Engineer: The target is the Arabidopsis thaliana BTB/POZ domain-containing protein At4g08455, and the site is largely helical.

Target sequence: MRCISCREEYLPRNAGTCKECYVEAGETEEELKREIDDLKAKVAFLRLSSSLDHGTSSTSRSFTDVVLIASEDNAGSPPIPAHKSVLVSRSPVFKAMLENEMEESLSGTIKISDVSYDALRTFVYYLYTAEACLDEQMACDLLVMSEKYQVKHLKSYCERFLVTKLSPDNSLMTYAFAHQHNAKHVLDAALSQIVENMDKLTKREEYMELVEKDPRLIVEIYEAYLSKQVNTAAGGTSTSKTS

Starting nanobody binder: EVQLVESGGGLVQPGGSLRLSCAASGFTFSKYAMYWVRQAPGKGLEWVSEISSSGSYTKYPDSVKGRFTISRDNAKNTLYLQMNSLRPEDTAVYYCAAGSYKPRGFPTSEYFDYRGQGTLVTVSS

A model of the two together, with the target as the first chain:
């Protein structure tokens, strides 16, 4: 009988895992748990969230040197103070903007149009802490902002969140969103959901609307569906990509 | 850097015509549904037209249907709005905008991914 983990032969006592691999897996898990706890402590030490908290009783100067403004809301949204050094280190776009003698660098004000104050505040908070409170709408808004400002880490964070929110009900429009923004991880996950649920999805109102508005996406979905039918007939190949 | 730059606004008499243009750069124009929205003095934003990313689908509210025509040239990254039979109530700043699909639906006018500075259209005698 062969161990499913190490492929070494052993006497059949356990369900396909030899004693040495079972023990090694348990030790590896404990080592990884310790590494995770250590990394969590390091993140907590490095996190700068207190410099952005607006609800603290302390009013000390935070040495901010730039403000971001969610313009065109007409609400007179509060400016969001920030540090140029943080923006530049997280975004090549802010780096180009702020390291040159451009209007934003000289004025200390960055106006960002067509973003809500909440989305902009959450975006800035993420640049400092690598954390954000997401819902589906916020994840989409931040993914778009991550493209605009080239913040790859945030794009990945939003993608993981959107994958966790995938369901048959939202898979078609999530696919369209991911296709539009080159969100590969979300795109692949949404496409799998769509292919698994084709019969239900082709009856939905948004399917018919998307056929009219963007039929190229529908063609790509059907091509993937046909390819999966061929691969299913050929057997377990989802892990055996040649390129 | 993303830019949407509108042009073609101006003063026109009732019944006249104008053609607005919007030059886009800094994003993949052909992947976006595009919109014209307008803001009359003292009012909020009003959606006036939609065109799909390929240009095969267009939509208008009743207030402009039959008078306005949206079009796009994806090779030139340019959006257009042909406005005919203009009325005084069409006086507004007109904005070119780009929207994203969302997991729960098609693009809306609430917040766009990108919007231009606008071009003023004044319709009066």
């Amino acid at each position: 009988m062969r161990c499913i983990s190490c492929r070494e032969e052993y006497l059949p006592r356990n369900a396909g895992t030899c004693k040495e691999c079972y023990v090694e897996a348990g030790e590896t898990e404990e080592e990884l748990k310790r590494e995770i706890d250590d990394l969590k402590a390091k993140v907590a030490f490095l996190r700068l969230s207190s410099s952005l908290d607006h609800g603290t009783s302390s009013t000390s100067r935070s040495f901010t040197d730039v403000v971001l403004i969610a313009s065109e809301d007409n609400a007179g949204s509060p400016p969001i103070p920030a540090h140029k050094s943080v923006l530049v280190s997280r975004s090549p776009v802010f780096k180009a903007m702020l390291e040159n003698e451009m209007e934003e660098s000289l004025s200390g004000t960055i106006k960002i149009s067509d973003v809500s104050y909440d989305a902009l505040r959450t975006f800035v908070y993420y640049l400092y802490t690598a954390e954000a409170c997401l819902d589906e709408q916020m994840a989409c808004d931040l993914l778009v902002m991550s493209e605009k400002y080239q913040v790859k880490h945030l794009k990945s964070y939003c993608e993981r969140f959107l994958v966790t929110k995938l369901s048959p009900d939202n898979s078609l429009m999530t696919y369209a969103f991911a296709h539009q923004h080159n969100a590969k991880h979300v795109l692949d996950a949404a496409l799998s959901q769509i292919v698994e649920n084709m019969d239900k999805l082709t009856k939905r109102e948004e399917y018919m609307e998307l056929v009219e508005k963007d039929p190229r996406l529908i063609v790509e979905i059907y091509e993937a569906y046909l390819s999966k039918q061929v691969n299913t007939a050929a057997g377990g190949t989802s892990t055996s990509k040649t390129s | 850097e993303v830019q949407l730059v509108e042009s073609g606004g101006g003063l026109v008499q009732p019944g006249g015509s104008l053609r607005l243009s919007c030059a886009a750069s800094g994003f993949t124009f052909s992947k976006y549904a595009m919109y014209w929205v307008r803001q009359a003095p003292g009012k909020g934003l009003e959606w006036v037209s939609e065109i799909s990313s390929s240009g095969s689908y267009t939509k208008y509210p009743d207030s402009v249907k039959g008078r306005f025509t949206i079009s796009r040239d994806n090779a030139k990254n340019t959006l257009y709005l042909q406005m005919n039979s203009l009325r005084p109530e069409d006086t507004a700043v007109y904005y070119c905008a780009a929207g994203s699909y969302k997991p729960r639906g098609f693009p809306t006018s609430e917040y766009f991914d990108y919007r231009g500075q606008g071009t003023l259209v004044t319709v009066s005698s």

Analyst: All structures and outcomes here are computed predictions, not measurements. Numbering is sequential along each chain, without an antibody scheme.

Engineer: For round one, what happens to binding with Ser53Gln, Lys102Arg and Pro107Gly?

Analyst: Predicted binding is roughly unchanged, so the starting design remains the incumbent. In CDR2, Gln53 keeps serine's hydrogen bond to target Asp214 but loses the one to Arg216. In CDR3, Arg102 preserves the salt bridge to target Asp141 and adds packing against Cys140, while Gly107 only grazes the target.

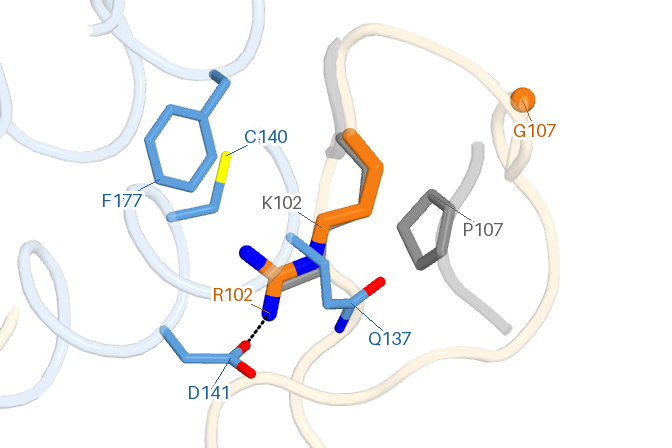
Lys102Arg and Pro107Gly with target Cys140 and Asp141, showing old side chains in gray, new in orange and target residues in blue. In every panel, a dashed line is a polar contact in that particular model; the discussion ignores those that don't recur across predictions.

Engineer: Which way does affinity move with Ser53Gln, Lys102Arg, Gly105Pro and Glu110Gln?

Analyst: Downward, in the prediction, so the incumbent stays. Gly105 only brushes target Met173, whereas proline rests against Cys140, Thr174 and Phe177 in a different pose. The binder loses its hydrogen bonds from position 53 and its salt bridge from 102.

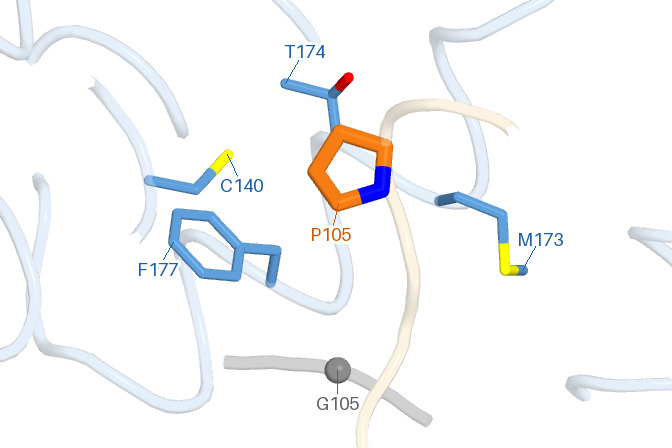
Gly105Pro with target Cys140, Thr174 and Phe177, the old binder overlaid on the new pose.

Engineer: True or false: Ser53Trp, Pro103Val and Phe106Trp would boost affinity.

Analyst: False; predicted affinity falls sharply, and none is kept. In the incumbent, Pro103 contacts target Cys140, and Phe106 lies against a patch including target Met173 and Leu210. Two bulky tryptophans may crowd the interface, but the variant cannot be placed reliably enough to tell.

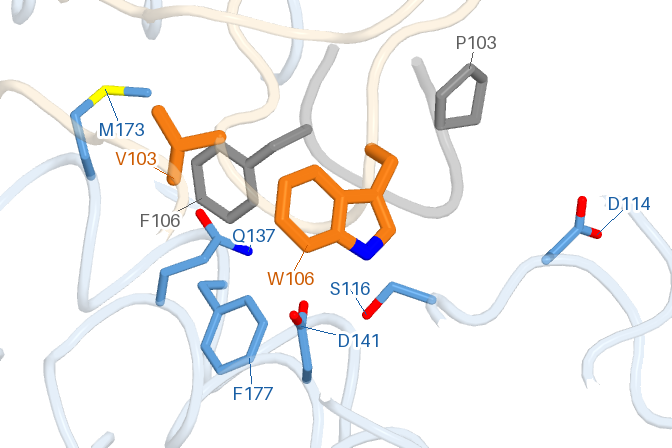
Phe106Trp and Pro103Val with target Gln137, Met173 and Phe177, the old binder overlaid on the new pose.

Engineer: What happens with Pro103Val alone?

Analyst: Modelled binding weakens, so proline stays. Valine trades target Cys140 for Met173, Thr174 and Phe177, and binder Lys102 loses its salt bridge. Proline's rigid ring may help hold that neighbour in position.

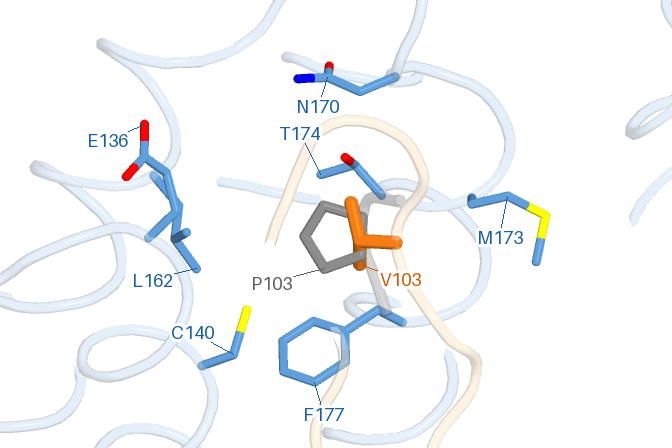
Pro103Val with target Cys140, Met173, Thr174 and Phe177.

Engineer: Where does affinity go with Lys102Arg, Ser109Lys and Glu110Gln?

Analyst: Upward, as computed, making this the incumbent. Arginine's broad, charged head again bridges to target Asp141, and the side chain adds contact with Cys140. Positions 109 and 110 lack stable contacts before and after, though a more positive loop may suit this acidic region. No single replacement can be credited.

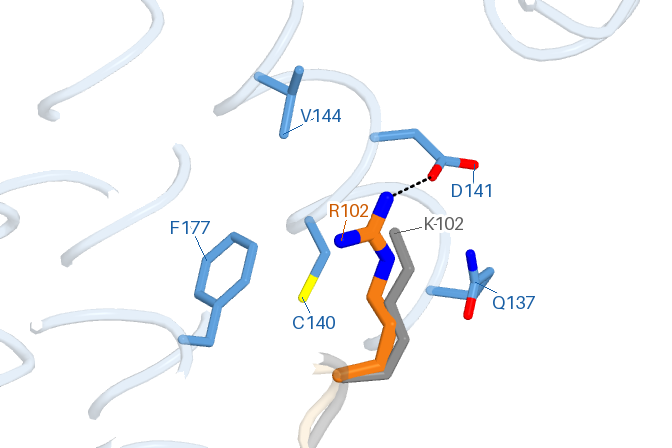
Lys102Arg with target Cys140 and Asp141.

Engineer: True or false: Arg104Phe would strengthen binding.

Analyst: False; expected affinity stays level, and the incumbent holds. Phenylalanine gives up the salt bridge to target Glu136, still packs against Glu136 and Asn170, and adds Cys140, Leu162 and Lys165. The extra packing plausibly offsets the lost charge pair.

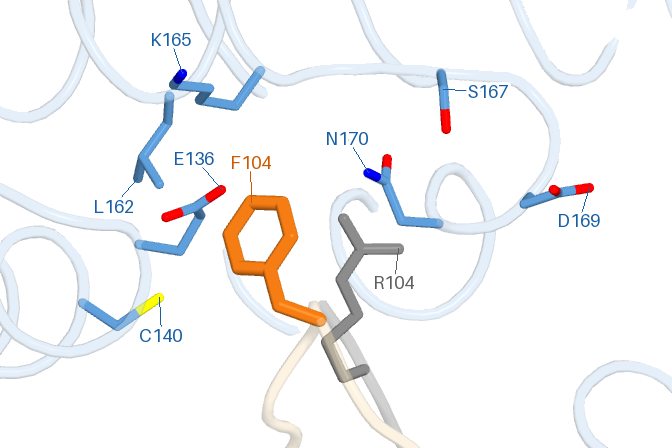
Arg104Phe with target Glu136, Leu162, Lys165 and Asn170.

Engineer: What if we go with Arg104Phe, Gly105Pro and Pro107Gly?

Analyst: Predicted binding gets much weaker, so all are dropped. The pose changes, with Pro105 against target Cys140, Thr174 and Phe177, and position 104 leaving target Glu136 and Asn170 for Gln137 and Cys140. Swapping a flexible residue and a rigid one may reshape CDR3.

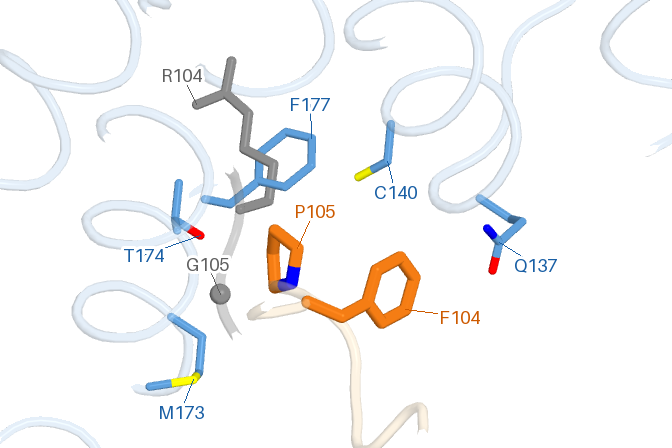
Arg104Phe and Gly105Pro with target Gln137, Cys140 and Phe177, the old binder overlaid on the new pose.

Engineer: Which direction does affinity take with Ser53Gln, Ser54Asp and Gly105Pro?

Analyst: Downward, by prediction; the incumbent stands. Pro105 settles on that same target patch, again in an altered pose. Both serines only skim the target; Gln53 finds no lasting contact, and Asp54 approaches target Glu212, where like charges may repel.

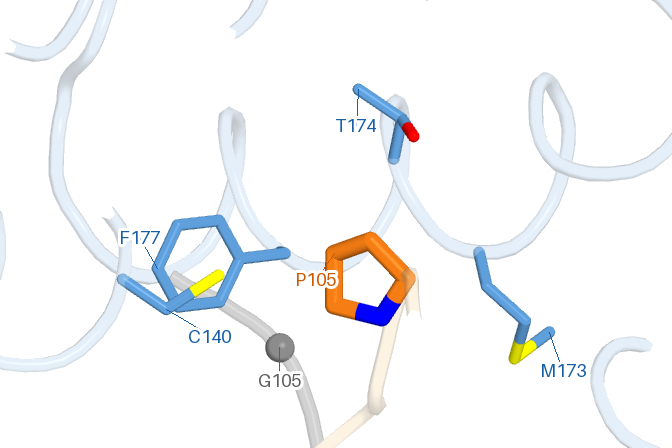
Gly105Pro with target Cys140, Met173, Thr174 and Phe177, the old binder overlaid on the new pose.

Engineer: True or false: Tyr32His, Ser53Met and Tyr114Lys would raise affinity.

Analyst: False; computed affinity drops, and none carries forward. In CDR1, the smaller His32 still touches target His181 but loses tyrosine's hydrogen bond to it and the packing against target Gln180. Met53 gains packing against target Asp214 and Leu217, and Lys114 bridges to target Asp114, apparently without compensating.

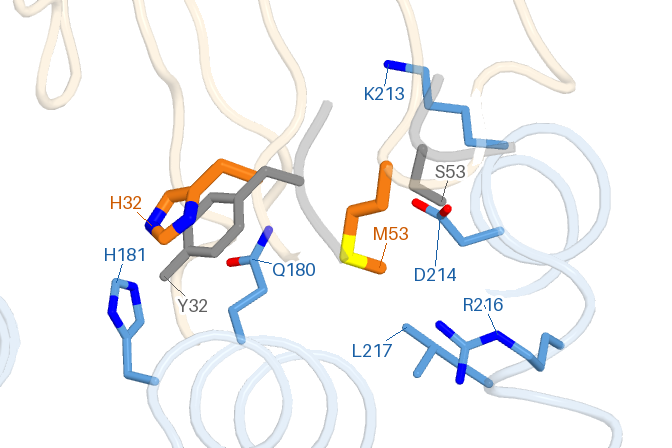
Ser53Met and Tyr32His with target Gln180, His181, Asp214 and Leu217.

Engineer: What happens with Gly26Arg and Arg104Phe?

Analyst: Predicted binding improves, and both join the incumbent. Phe104 again exchanges a salt bridge for wider packing, including target Leu162 and Lys165. That replacement alone is neutral, suggesting Arg26 in CDR1 contributes. The contacts don't explain how, since neither residue at 26 steadily touches the target.

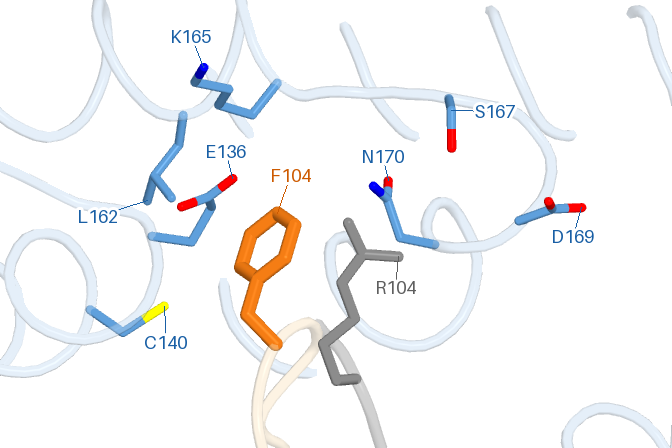
Arg104Phe with target Glu136, Leu162, Lys165 and Asn170.

Engineer: Which way does affinity move with Ser53Gln, Gly105Pro and Phe106Ser?

Analyst: Upward, as modelled, and all three are kept. The longer Gln53 retains the hydrogen bond to target Asp214 and adds packing. Phe106 has no stable contact left in the incumbent, so serine sacrifices little. Pro105 and Ser106 merely brush target Gln137. A smaller neighbour might accommodate the proline, but this round doesn't isolate that.

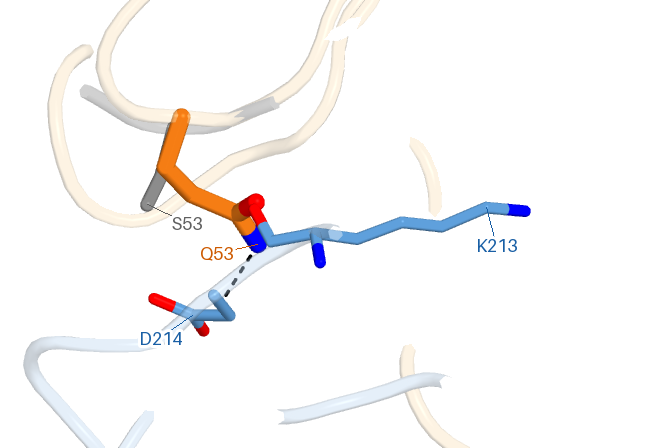
Ser53Gln with target Lys213 and Asp214.

Engineer: True or false: Arg26Gly, Ser54Asp and Pro107Gly would boost affinity.

Analyst: False; predicted affinity declines, so the incumbent remains. None of these positions holds a target contact before or after. Binder Asp113 loses a backbone hydrogen bond to target Lys148, so the effect looks indirect.

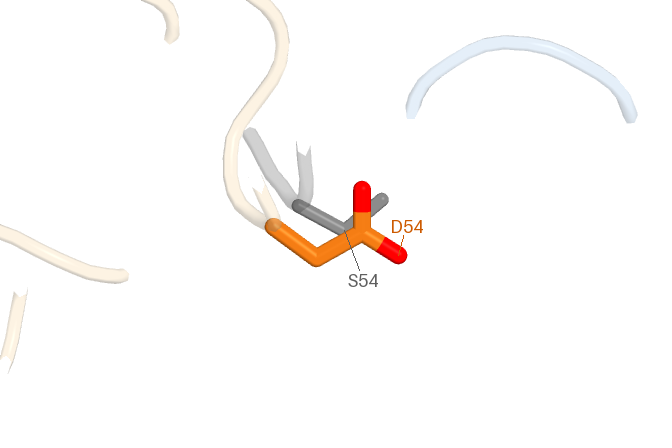
Ser54Asp, with no target residue near enough to draw.

Engineer: What happens with just Ser54Asp and Pro107Gly?

Analyst: Nothing really; modelled binding is about level, and neither is adopted. Position 54 now grazes target Pro215, while 107 stays out of contact. Only Arg26 separates this variant from the previous round's, which supports keeping it, perhaps for its charge.

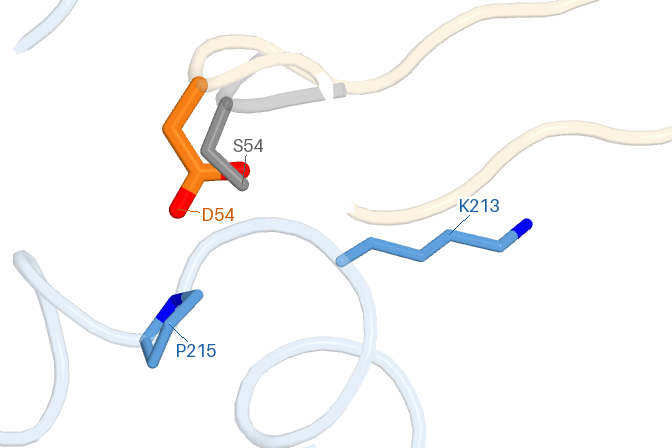
Ser54Asp with target Lys213 and Pro215.

Engineer: Where does affinity go with Gln53Tyr?

Analyst: Downward, in the prediction, so glutamine stays. Tyrosine lies against target Asp214 and Arg216, but hydrogen-bonds to Arg216's backbone instead of Asp214. Binder Lys31 also loses its backbone bond to target Gln180, suggesting the ring shifts the fit.

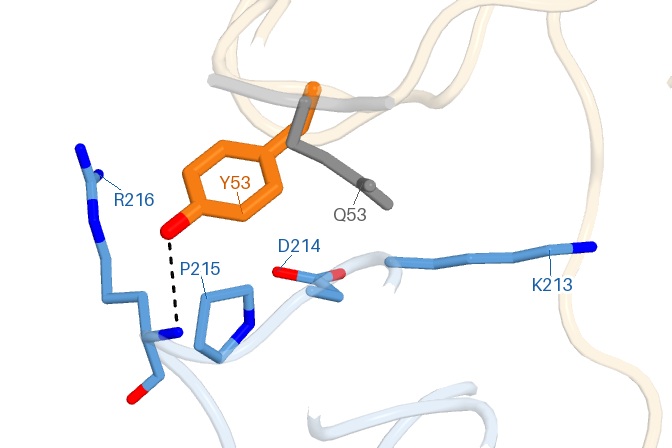
Gln53Tyr with target Asp214 and Arg216.

Engineer: Which design is best overall?

Analyst: Round eleven's, predicted to bind far better than the start, with a confidently modelled interface. It carries Gly26Arg, Ser53Gln, Lys102Arg, Arg104Phe, Gly105Pro, Phe106Ser, Ser109Lys and Glu110Gln.

Final sequence: EVQLVESGGGLVQPGGSLRLSCAASRFTFSKYAMYWVRQAPGKGLEWVSEISQSGSYTKYPDSVKGRFTISRDNAKNTLYLQMNSLRPEDTAVYYCAAGSYRPFPSPTKQYFDYRGQGTLVTVSS

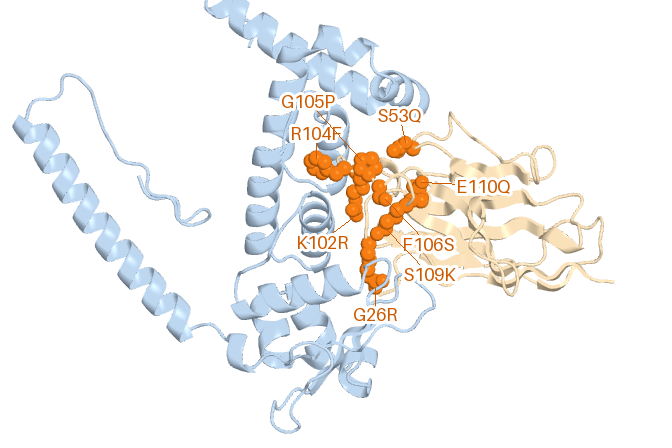
The final complex, with the target pale blue, the binder pale orange and changed side chains as orange spheres.

Engineer: What does this target want from a binder?

Analyst: The predictions favor a CDR3 with aromatic Tyr101 and rigid Pro103 against the surface around target Phe177, positive Arg102 paired with target Asp141, and Phe104 against target Glu136 and Asn170, although arginine serves comparably there. Around that core, they favor Lys31 and Tyr32 at target Gln180, acidic Glu50 at target Lys213, and polar Gln53 at target Asp214. Added positive charge accompanies gains, through Arg26 and through Lys109, which ultimately pairs with target Glu72.

They disfavor valine at binder position 103, tyrosine at 53 and, less certainly, histidine at 32 or tryptophans at 53 and 106. Pro105 depends on context: combinations that press it against target Cys140, Thr174 and Phe177 in a changed pose are predicted to bind worse.